# Fitting an antibody Fv to a halobacterial DUF2795 protein

The target, a DUF2795 domain-containing protein from Halobacteria: MSDEDEEEPAVTLGDRTPVEGAPLARVTSRLTWPKEKSEVDRLEGDSTIRTPDGPRELSAVLEEVDETYFQRRQEFETHVREVIGTGPIPTADE

The starting Fv: VH: QITLKESGPTLVKPTQTLTLTCTVSGFSLTDYDIHWIRQPPGKALEWLGVIFLYGDKDYNAAFMSRLTITKDNSKNQVVLTMNNMDPVDTATYYCARESEFSPAFDYWGQGTLVTVSS VL: DIQMTQSPSSLSASVGDRVTITCKASQDLYEGLAWYQQKPGKAPKLLIYDGIFRQTGVPDRFSGSGYGTDFTFTISSLQPEDIATYFCQQQYDSPFTFGQGTKLEIK

The predicted pose of the binder on its target:
């Protein structure tokens, strides 16, 4: 009898609890450009962003970004993603 | 309870200026960005612009020459002003809140239909 | 402006069917796509954000997948109350453009 052996699905789609923090786009979409790194840090440095490796404070990420001035949002995000990585954010336990 | 509600005139003559007010409740305008979106009858939604929690604005380039968004945090009001209205501007106008977790719009007002005709 | 190509534009299906709607972006959005449901005379309702996450209170039959430029929205078992128009929206860069919508009807 069969308390058994149910195979779990390999992947579950669409049933995701957000992990801690917001995606980088949430932070950058509410800023205007061009902008200095120091101003981004002043406005959003305390924000927690979701990364493929877990949540990180934006201020700490910005310390690893060498560029100090960004003409466009995508330019800023490119430099940040070089630090935090790219790709889908893992869901909790799935 | 989080709510947004659009109010203002429902009929505007061509060339007149439209002023719509979004009144919010259940959250602070110092914590959330507010977007304006419109939907012409039977057509897709069009993003008009945003006022950020910090007070800066970003407008759709197609409208930015005649569009102004302002807010009064203490009154819980966001105001859309659109100059030089034309019959093609007939649409339902919505205000919406950007989510805490995502740039997606998690709460919308019910919308107000604005008709532009002689 | 980022173009959003949503397909199909309309769809008719039976209760219990699996329904799939797609959106393709003209450039990389990363995770920056949302799905909305809009019933006649009502404001849109957020169903899926960041491509894959279900908004609070949205039934389990609604799901999203995708990353980058190709995104899919699925209703696993269609219910009568799911009659609506469904829209994707890119959330990556202004103007934050919407797909043209998919009108879903029940046979």

Binder residues carry H: or L: for the heavy or light chain, target residues have no prefix, and numbering is sequential along each chain. All structures and effects were computed, not measured by experiment.

The site was rich in arginine. In the starting model, CDR-H2 covered Ser29, Arg30 and Thr32 and reached Leu43 and Glu44, while CDR-H3 lay against Ala25 and Arg26. CDR-L1 and CDR-L2 met at Pro23, with CDR-L2 also contacting Arg50 and the loop from Asp15 to Pro18. CDR-L3 faced the helical residues Arg73, Gln74 and Glu77.

## Round 1: H:Phe52Gln

Introduced into the binder, H:Phe52Gln left the predicted affinity about the same. The CDR-H2 phenylalanine had rested against Ser29, Arg30 and Thr32. Glutamine kept the Arg30 contact and hydrogen-bonded to the Ser29 backbone, which may have offset the lost packing. The starting design remained the running best.

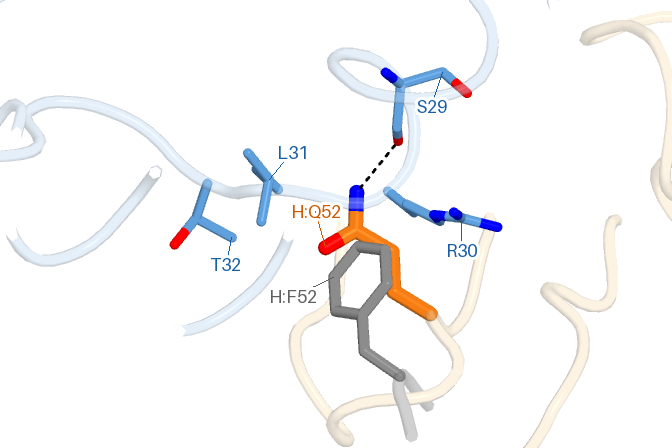
H:Phe52Gln beside Ser29, Arg30, Leu31 and Thr32, with the old side chain in gray, the new one in orange and target residues in blue. Only one of the repeated predictions is pictured each time, with dashes for its possible hydrogen bonds; some don't hold up in repeat predictions, and the text doesn't count them.

## Round 2: H:Asp33Asn

Carrying H:Asp33Asn, the binder was predicted to bind the target more readily. The CDR-H1 aspartate had only grazed Arg30, whereas asparagine hydrogen-bonded to the Ser29 backbone. An amide can donate to a backbone carbonyl, as a carboxylate cannot, and that probably helped. The gain came even though H:Glu98 lost its salt bridge with Arg26, and this design became the running best.

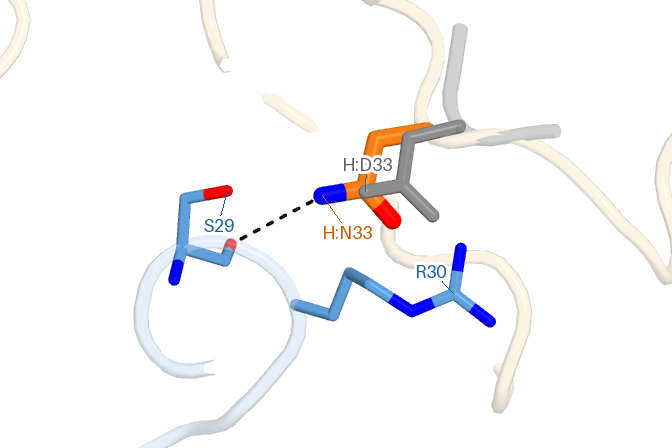
H:Asp33Asn with the target's Ser29 and Arg30.

## Round 3: L:Phe53Glu

With L:Phe53Glu, the modelled binder appeared to hold the target less tightly. In the running best, this CDR-L2 ring lay against Ile89 and Thr91; glutamate gave up both and merely brushed Val19. A carboxylate was presumably a poor substitute for a broad nonpolar face on this loop, and phenylalanine stayed.

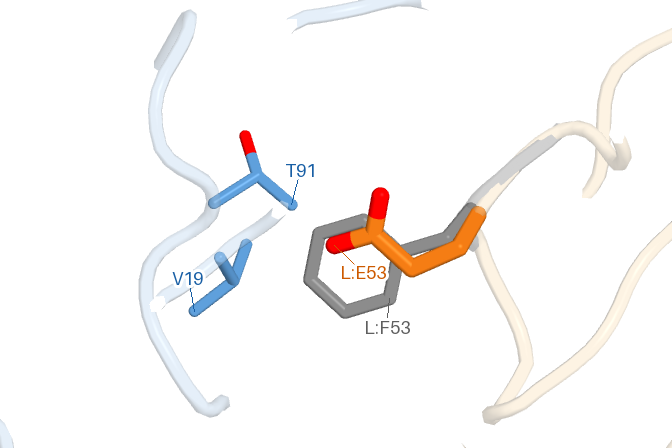
L:Phe53Glu near Val19 and Thr91, with the old binder laid onto the new pose.

## Round 4: L:Glu31Trp

Following L:Glu31Trp, the binder was expected to bind more weakly. Tryptophan preserved this CDR-L1 position's contact with Pro23 and added Ile89, and H:Glu98 regained its salt bridge with Arg26. Those gains do not explain the decline. The pose shifted, however, so accommodating the bulky indole may have cost some fit elsewhere. The change was dropped.

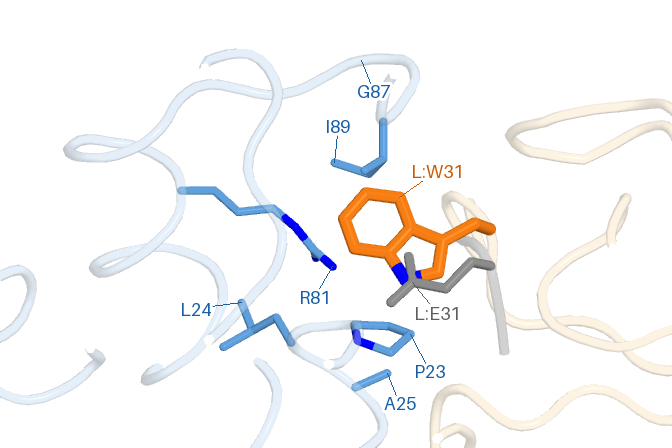
L:Glu31Trp among Pro23, Leu24, Ala25, Arg81, Gly87 and Ile89.

## Round 5: H:Asn33Ile

Taken on its own, H:Asn33Ile appeared to disfavor binding in the model. Isoleucine leaned on Arg30 but could not replace asparagine's hydrogen bond to the Ser29 backbone. The pose moved, and H:Leu53 lost its own packing against Arg30. Together with round 2, this suggested that the position benefited from a hydrogen-bond donor, and asparagine was retained.

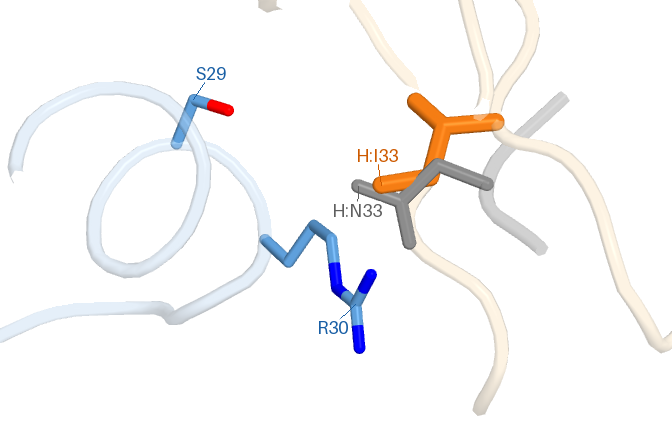
H:Asn33Ile next to Ser29 and Arg30.

## Round 6: L:Tyr92Trp

Placed in CDR-L3, L:Tyr92Trp compromised the predicted affinity. Tyrosine had packed against Gln74 and bonded through its backbone to Arg73. Tryptophan kept both interactions, adding a backbone hydrogen bond to Gln74 and packing against Glu77. The contacts offered no explanation for the loss, a reminder that touching more of the target need not improve a design. The running best was unchanged.

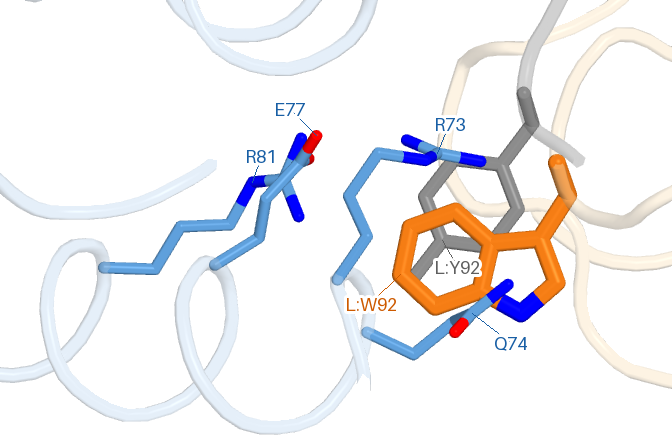
L:Tyr92Trp facing Arg73, Gln74, Glu77 and Arg81.

## Round 7: L:Phe53Tyr

Once given L:Phe53Tyr, the binder was predicted to engage the target less readily. Phenylalanine's packing against Ile89 and Thr91 gave way to glancing contacts with those residues and with Val19, Arg50 and Pro90. The added hydroxyl may have kept the ring from settling. As with glutamate, a more polar side chain fared worse here and was discarded.

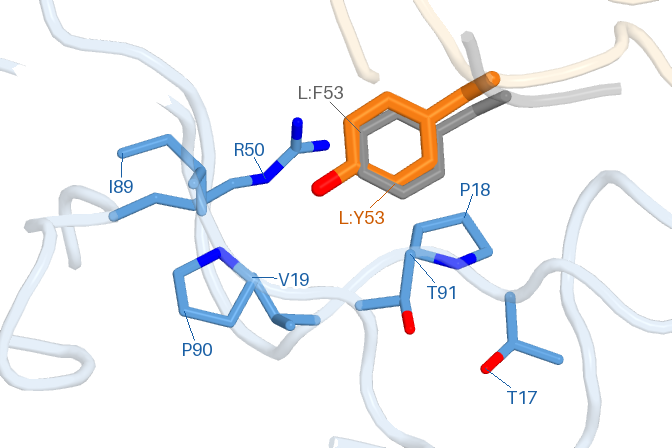
L:Phe53Tyr with Pro18, Val19, Arg50 and the stretch from Ile89 to Thr91.

## Round 8: L:Tyr49Asn

With L:Tyr49Asn, the modelled binder appeared to bind about as tightly. This framework tyrosine had only skimmed Pro18 in the running best, and asparagine made no consistent contact with the target. There was apparently little to lose by removing the ring, but nothing was gained, so tyrosine remained.

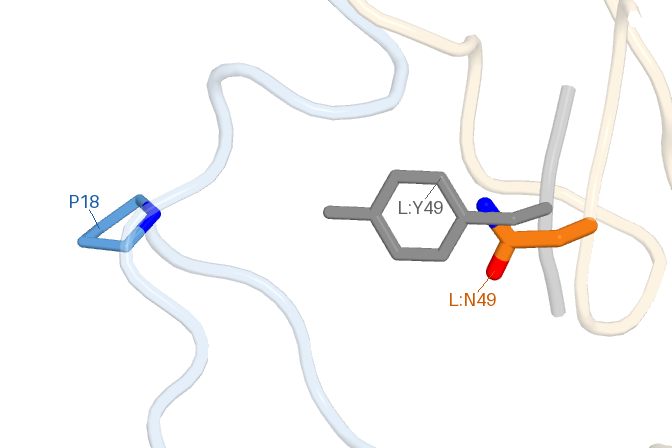
L:Tyr49Asn near the target's Pro18.

## Round 9: H:Phe52Leu

Following H:Phe52Leu, the binder was predicted to bind more strongly. Phenylalanine had been lying against Arg30, Leu31 and Thr32, and leucine held on to Arg30 and Leu31 alone. No new contact accounted for the improvement, though a smaller, branched hydrophobe may have fitted this surface more comfortably than a rigid ring. The change joined H:Asp33Asn in the running best.

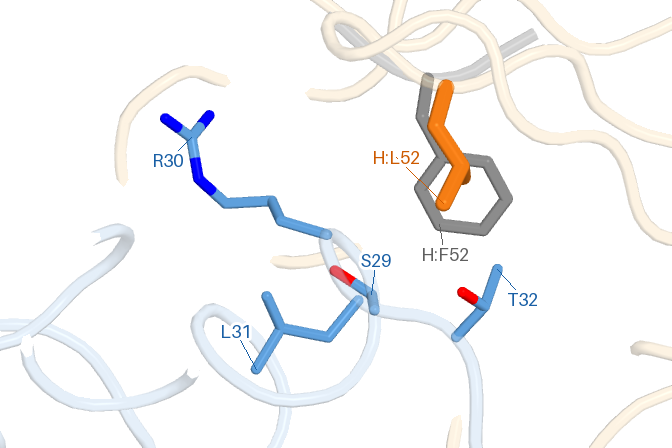
H:Phe52Leu against the segment from Ser29 to Thr32.

## Round 10: H:Asp56Asn

By itself, H:Asp56Asn was computed to disfavor binding. The CDR-H2 aspartate had both packed against Thr32 and hydrogen-bonded to it, while asparagine kept only the packing. A carboxylate is generally the stronger acceptor for a threonine hydroxyl, which could explain why the swap that helped at H:33 hurt here. Aspartate was kept.

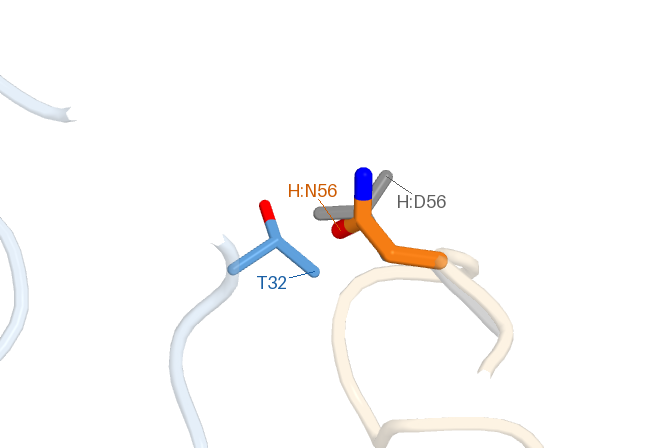
H:Asp56Asn beside the target's Thr32.

## Round 11: L:Asp50Lys

Introduced into CDR-L2, L:Asp50Lys severely compromised the predicted affinity. Aspartate had sat against Pro23 and formed a salt bridge with the target's Arg50. The lysine variant could not be placed reliably on the target, so its contacts were unknown. Turning an attraction to Arg50 into a repulsion was the likely cause, and the change was rejected.

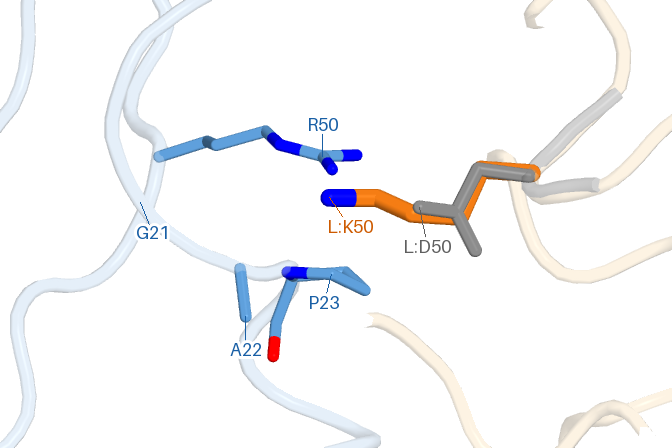
L:Asp50Lys laid onto the earlier design's pose, near Gly21, Ala22, Pro23 and Arg50.

## Round 12: L:Tyr30Lys

Bearing L:Tyr30Lys, the binder was expected to bind less readily. The CDR-L1 tyrosine had rested on Arg81 and Thr86. Lysine still touched Arg81, but it lost Thr86 and brought a positive charge close to the arginine. Repulsion and reduced packing plausibly both contributed, and the running best kept its tyrosine.

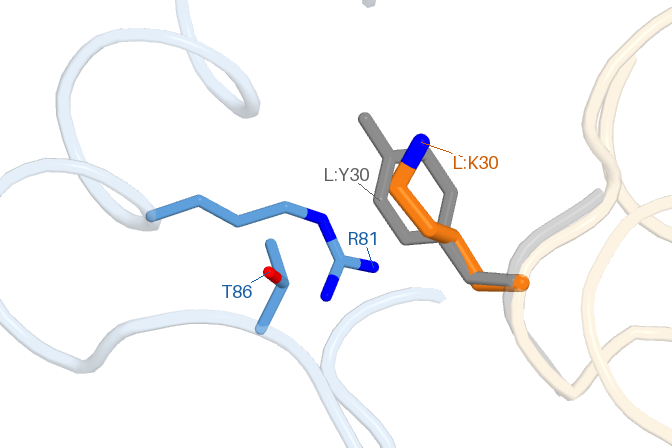
L:Tyr30Lys alongside Arg81 and Thr86.

## Round 13: H:Leu52Asp

With H:Leu52Asp, the binder was predicted to bind far less tightly. Leucine had nestled against Arg30 and Leu31, whereas the aspartate variant yielded no trustworthy binding geometry. Since neutral glutamine had been tolerated earlier, polarity alone seemed an unlikely cause. Burying a charge in this packed spot probably cost more than nearby Arg30 could repay. Leucine stayed.

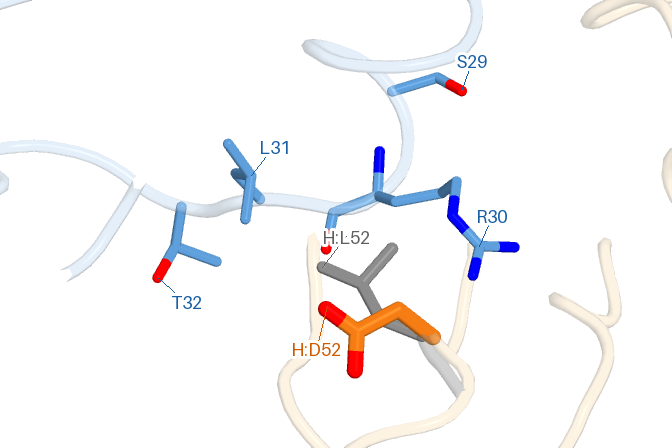
H:Leu52Asp laid onto the earlier design's pose, beside Ser29, Arg30, Leu31 and Thr32.

## Round 14: H:Glu98His

After H:Glu98His, computed binding was about as strong as before. The CDR-H3 glutamate's hydrogen bond to Ser29 disappeared, and histidine made only marginal contact with Arg26 and Arg30. Elsewhere, the backbone of H:Asp31 gained a hydrogen bond to Arg30, perhaps balancing the loss. The change was not carried forward.

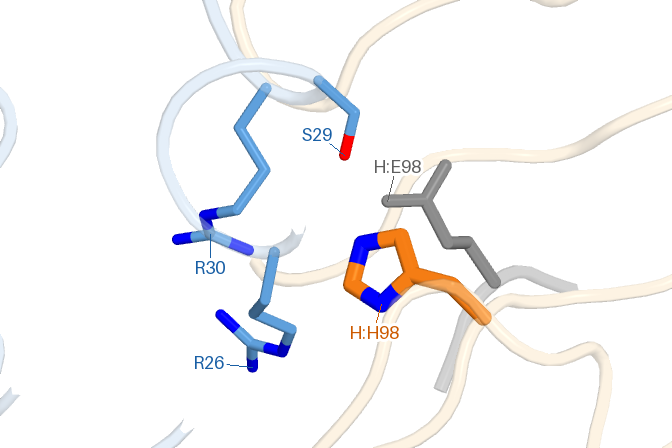
H:Glu98His with Arg26, Ser29 and Arg30.

## Round 15: H:Tyr54Phe

Taken alone, H:Tyr54Phe appeared to disfavor binding in the model. This CDR-H2 tyrosine had packed against Arg30 and Leu43 while hydrogen-bonding to Glu44 and the Leu43 backbone. Phenylalanine maintained no lasting contact at all. Because the packing vanished along with the hydroxyl, the hydrogen bonds had probably been holding the ring in place. Tyrosine was retained.

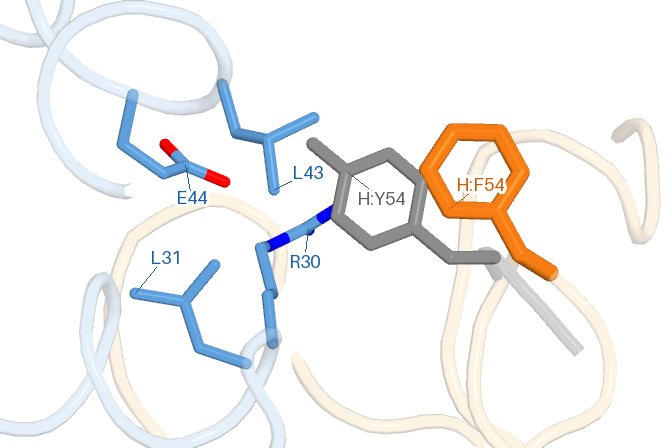
H:Tyr54Phe near Arg30, Leu31, Leu43 and Glu44.

## Round 16: L:Tyr92Glu

Introduced into the binder, L:Tyr92Glu improved the predicted affinity. Tyrosine had by now been packing against Glu77 and hydrogen-bonding to it. Glutamate surrendered those contacts, kept the backbone hydrogen bond to Arg73 and formed a salt bridge with Arg81, while L:Phe96 came to rest on Arg73. These gains apparently outweighed the like charge of nearby Glu77, and the variant became the running best.

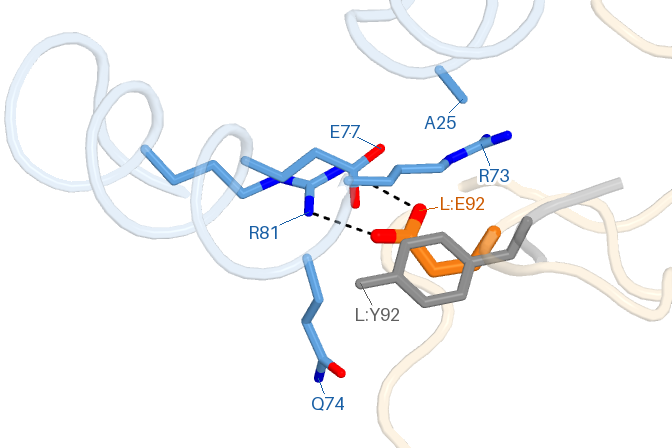
L:Tyr92Glu among Ala25, Arg73, Gln74, Glu77 and Arg81.

## Round 17: H:Lys57Thr

Carrying H:Lys57Thr, the binder was predicted to bind much as before. Lysine and threonine alike made only faint contact with Thr32, suggesting that this CDR-H2 side chain lay too far toward the rim for its length or charge to matter much. The running best kept lysine.

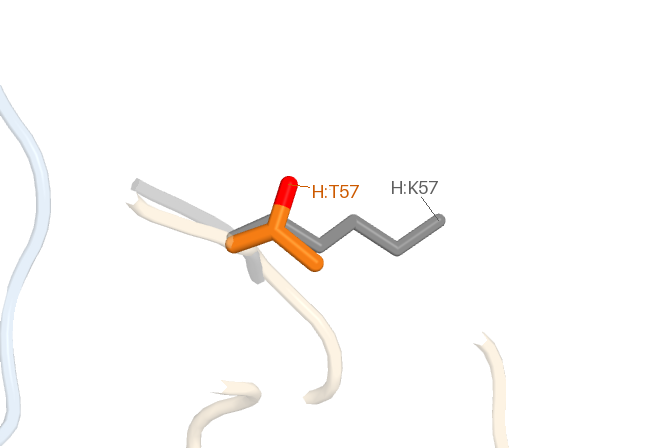
H:Lys57Thr, with no target residue close enough to be drawn.

## Round 18: L:Ile52Leu

With L:Ile52Leu, the modelled binder appeared to hold the target about as tightly. The CDR-L2 isoleucine had lightly brushed Leu13, Gly14 and Thr91. Leucine found no stable contact, although neighbouring L:Phe53 gained packing against Arg50. The exchange seemed to be a minor rearrangement at the edge of the site and was not adopted.

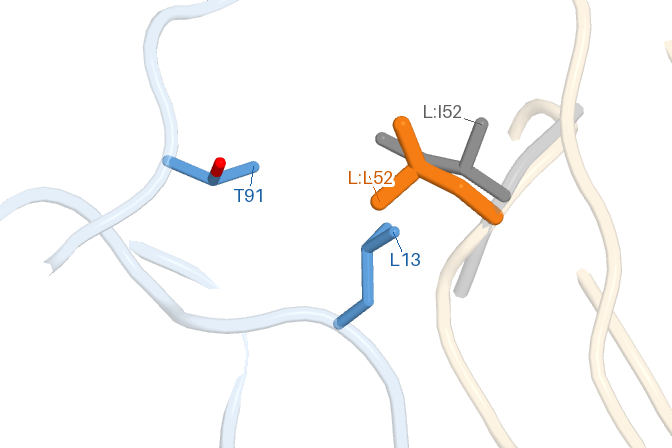
L:Ile52Leu near Leu13 and Thr91.

## The resulting design

The best design overall combined H:Asp33Asn + H:Phe52Leu + L:Tyr92Glu. It was predicted to be far better than the start, and its interface was modelled with confidence.

Its sequence: VH: QITLKESGPTLVKPTQTLTLTCTVSGFSLTDYNIHWIRQPPGKALEWLGVILLYGDKDYNAAFMSRLTITKDNSKNQVVLTMNNMDPVDTATYYCARESEFSPAFDYWGQGTLVTVSS VL: DIQMTQSPSSLSASVGDRVTITCKASQDLYEGLAWYQQKPGKAPKLLIYDGIFRQTGVPDRFSGSGYGTDFTFTISSLQPEDIATYFCQQQEDSPFTFGQGTKLEIK

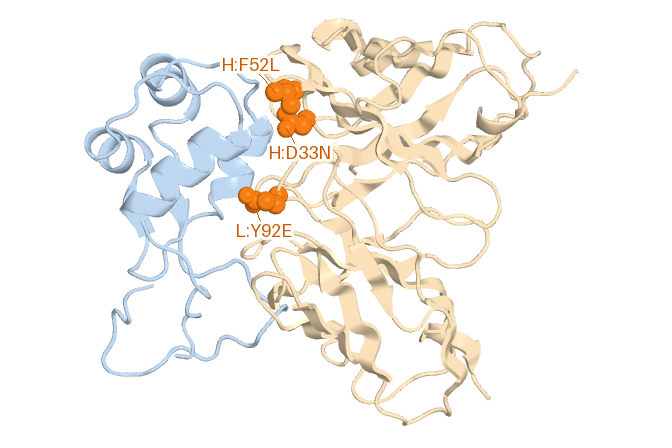
The whole final complex, with the target in pale blue, the binder in pale orange and the side chains that differ from the start as orange spheres.

## What this target wants from a binder

Along Ser29 to Thr32, the predictions favored an amide at H:33 to bond with the Ser29 backbone, a compact hydrophobe at H:52 against Arg30 and Leu31, and a carboxylate at H:56 for Thr32. At H:54 they preferred tyrosine, with its hydroxyl available to Leu43 and Glu44.

On the light chain, they favored acids that could pair with particular arginines: aspartate at L:50 for Arg50 and glutamate at L:92 for Arg81. They also favored tyrosine at L:30 against Arg81 and Thr86, and phenylalanine at L:53, which finished against Pro18 and Thr91. The single substitutions tried at L:49, L:52, H:57 and H:98 made little difference.

The predictions argued against lysine facing Arg50 or Arg81, tryptophan at L:31 or L:92, isoleucine at H:33 and added polarity at L:53. Nor did this arginine-rich site welcome negative charge everywhere. Acids fared worse than the best neutral residues at H:33, H:52 and L:53, and were favored where they had a definite salt-bridge or hydrogen-bond partner.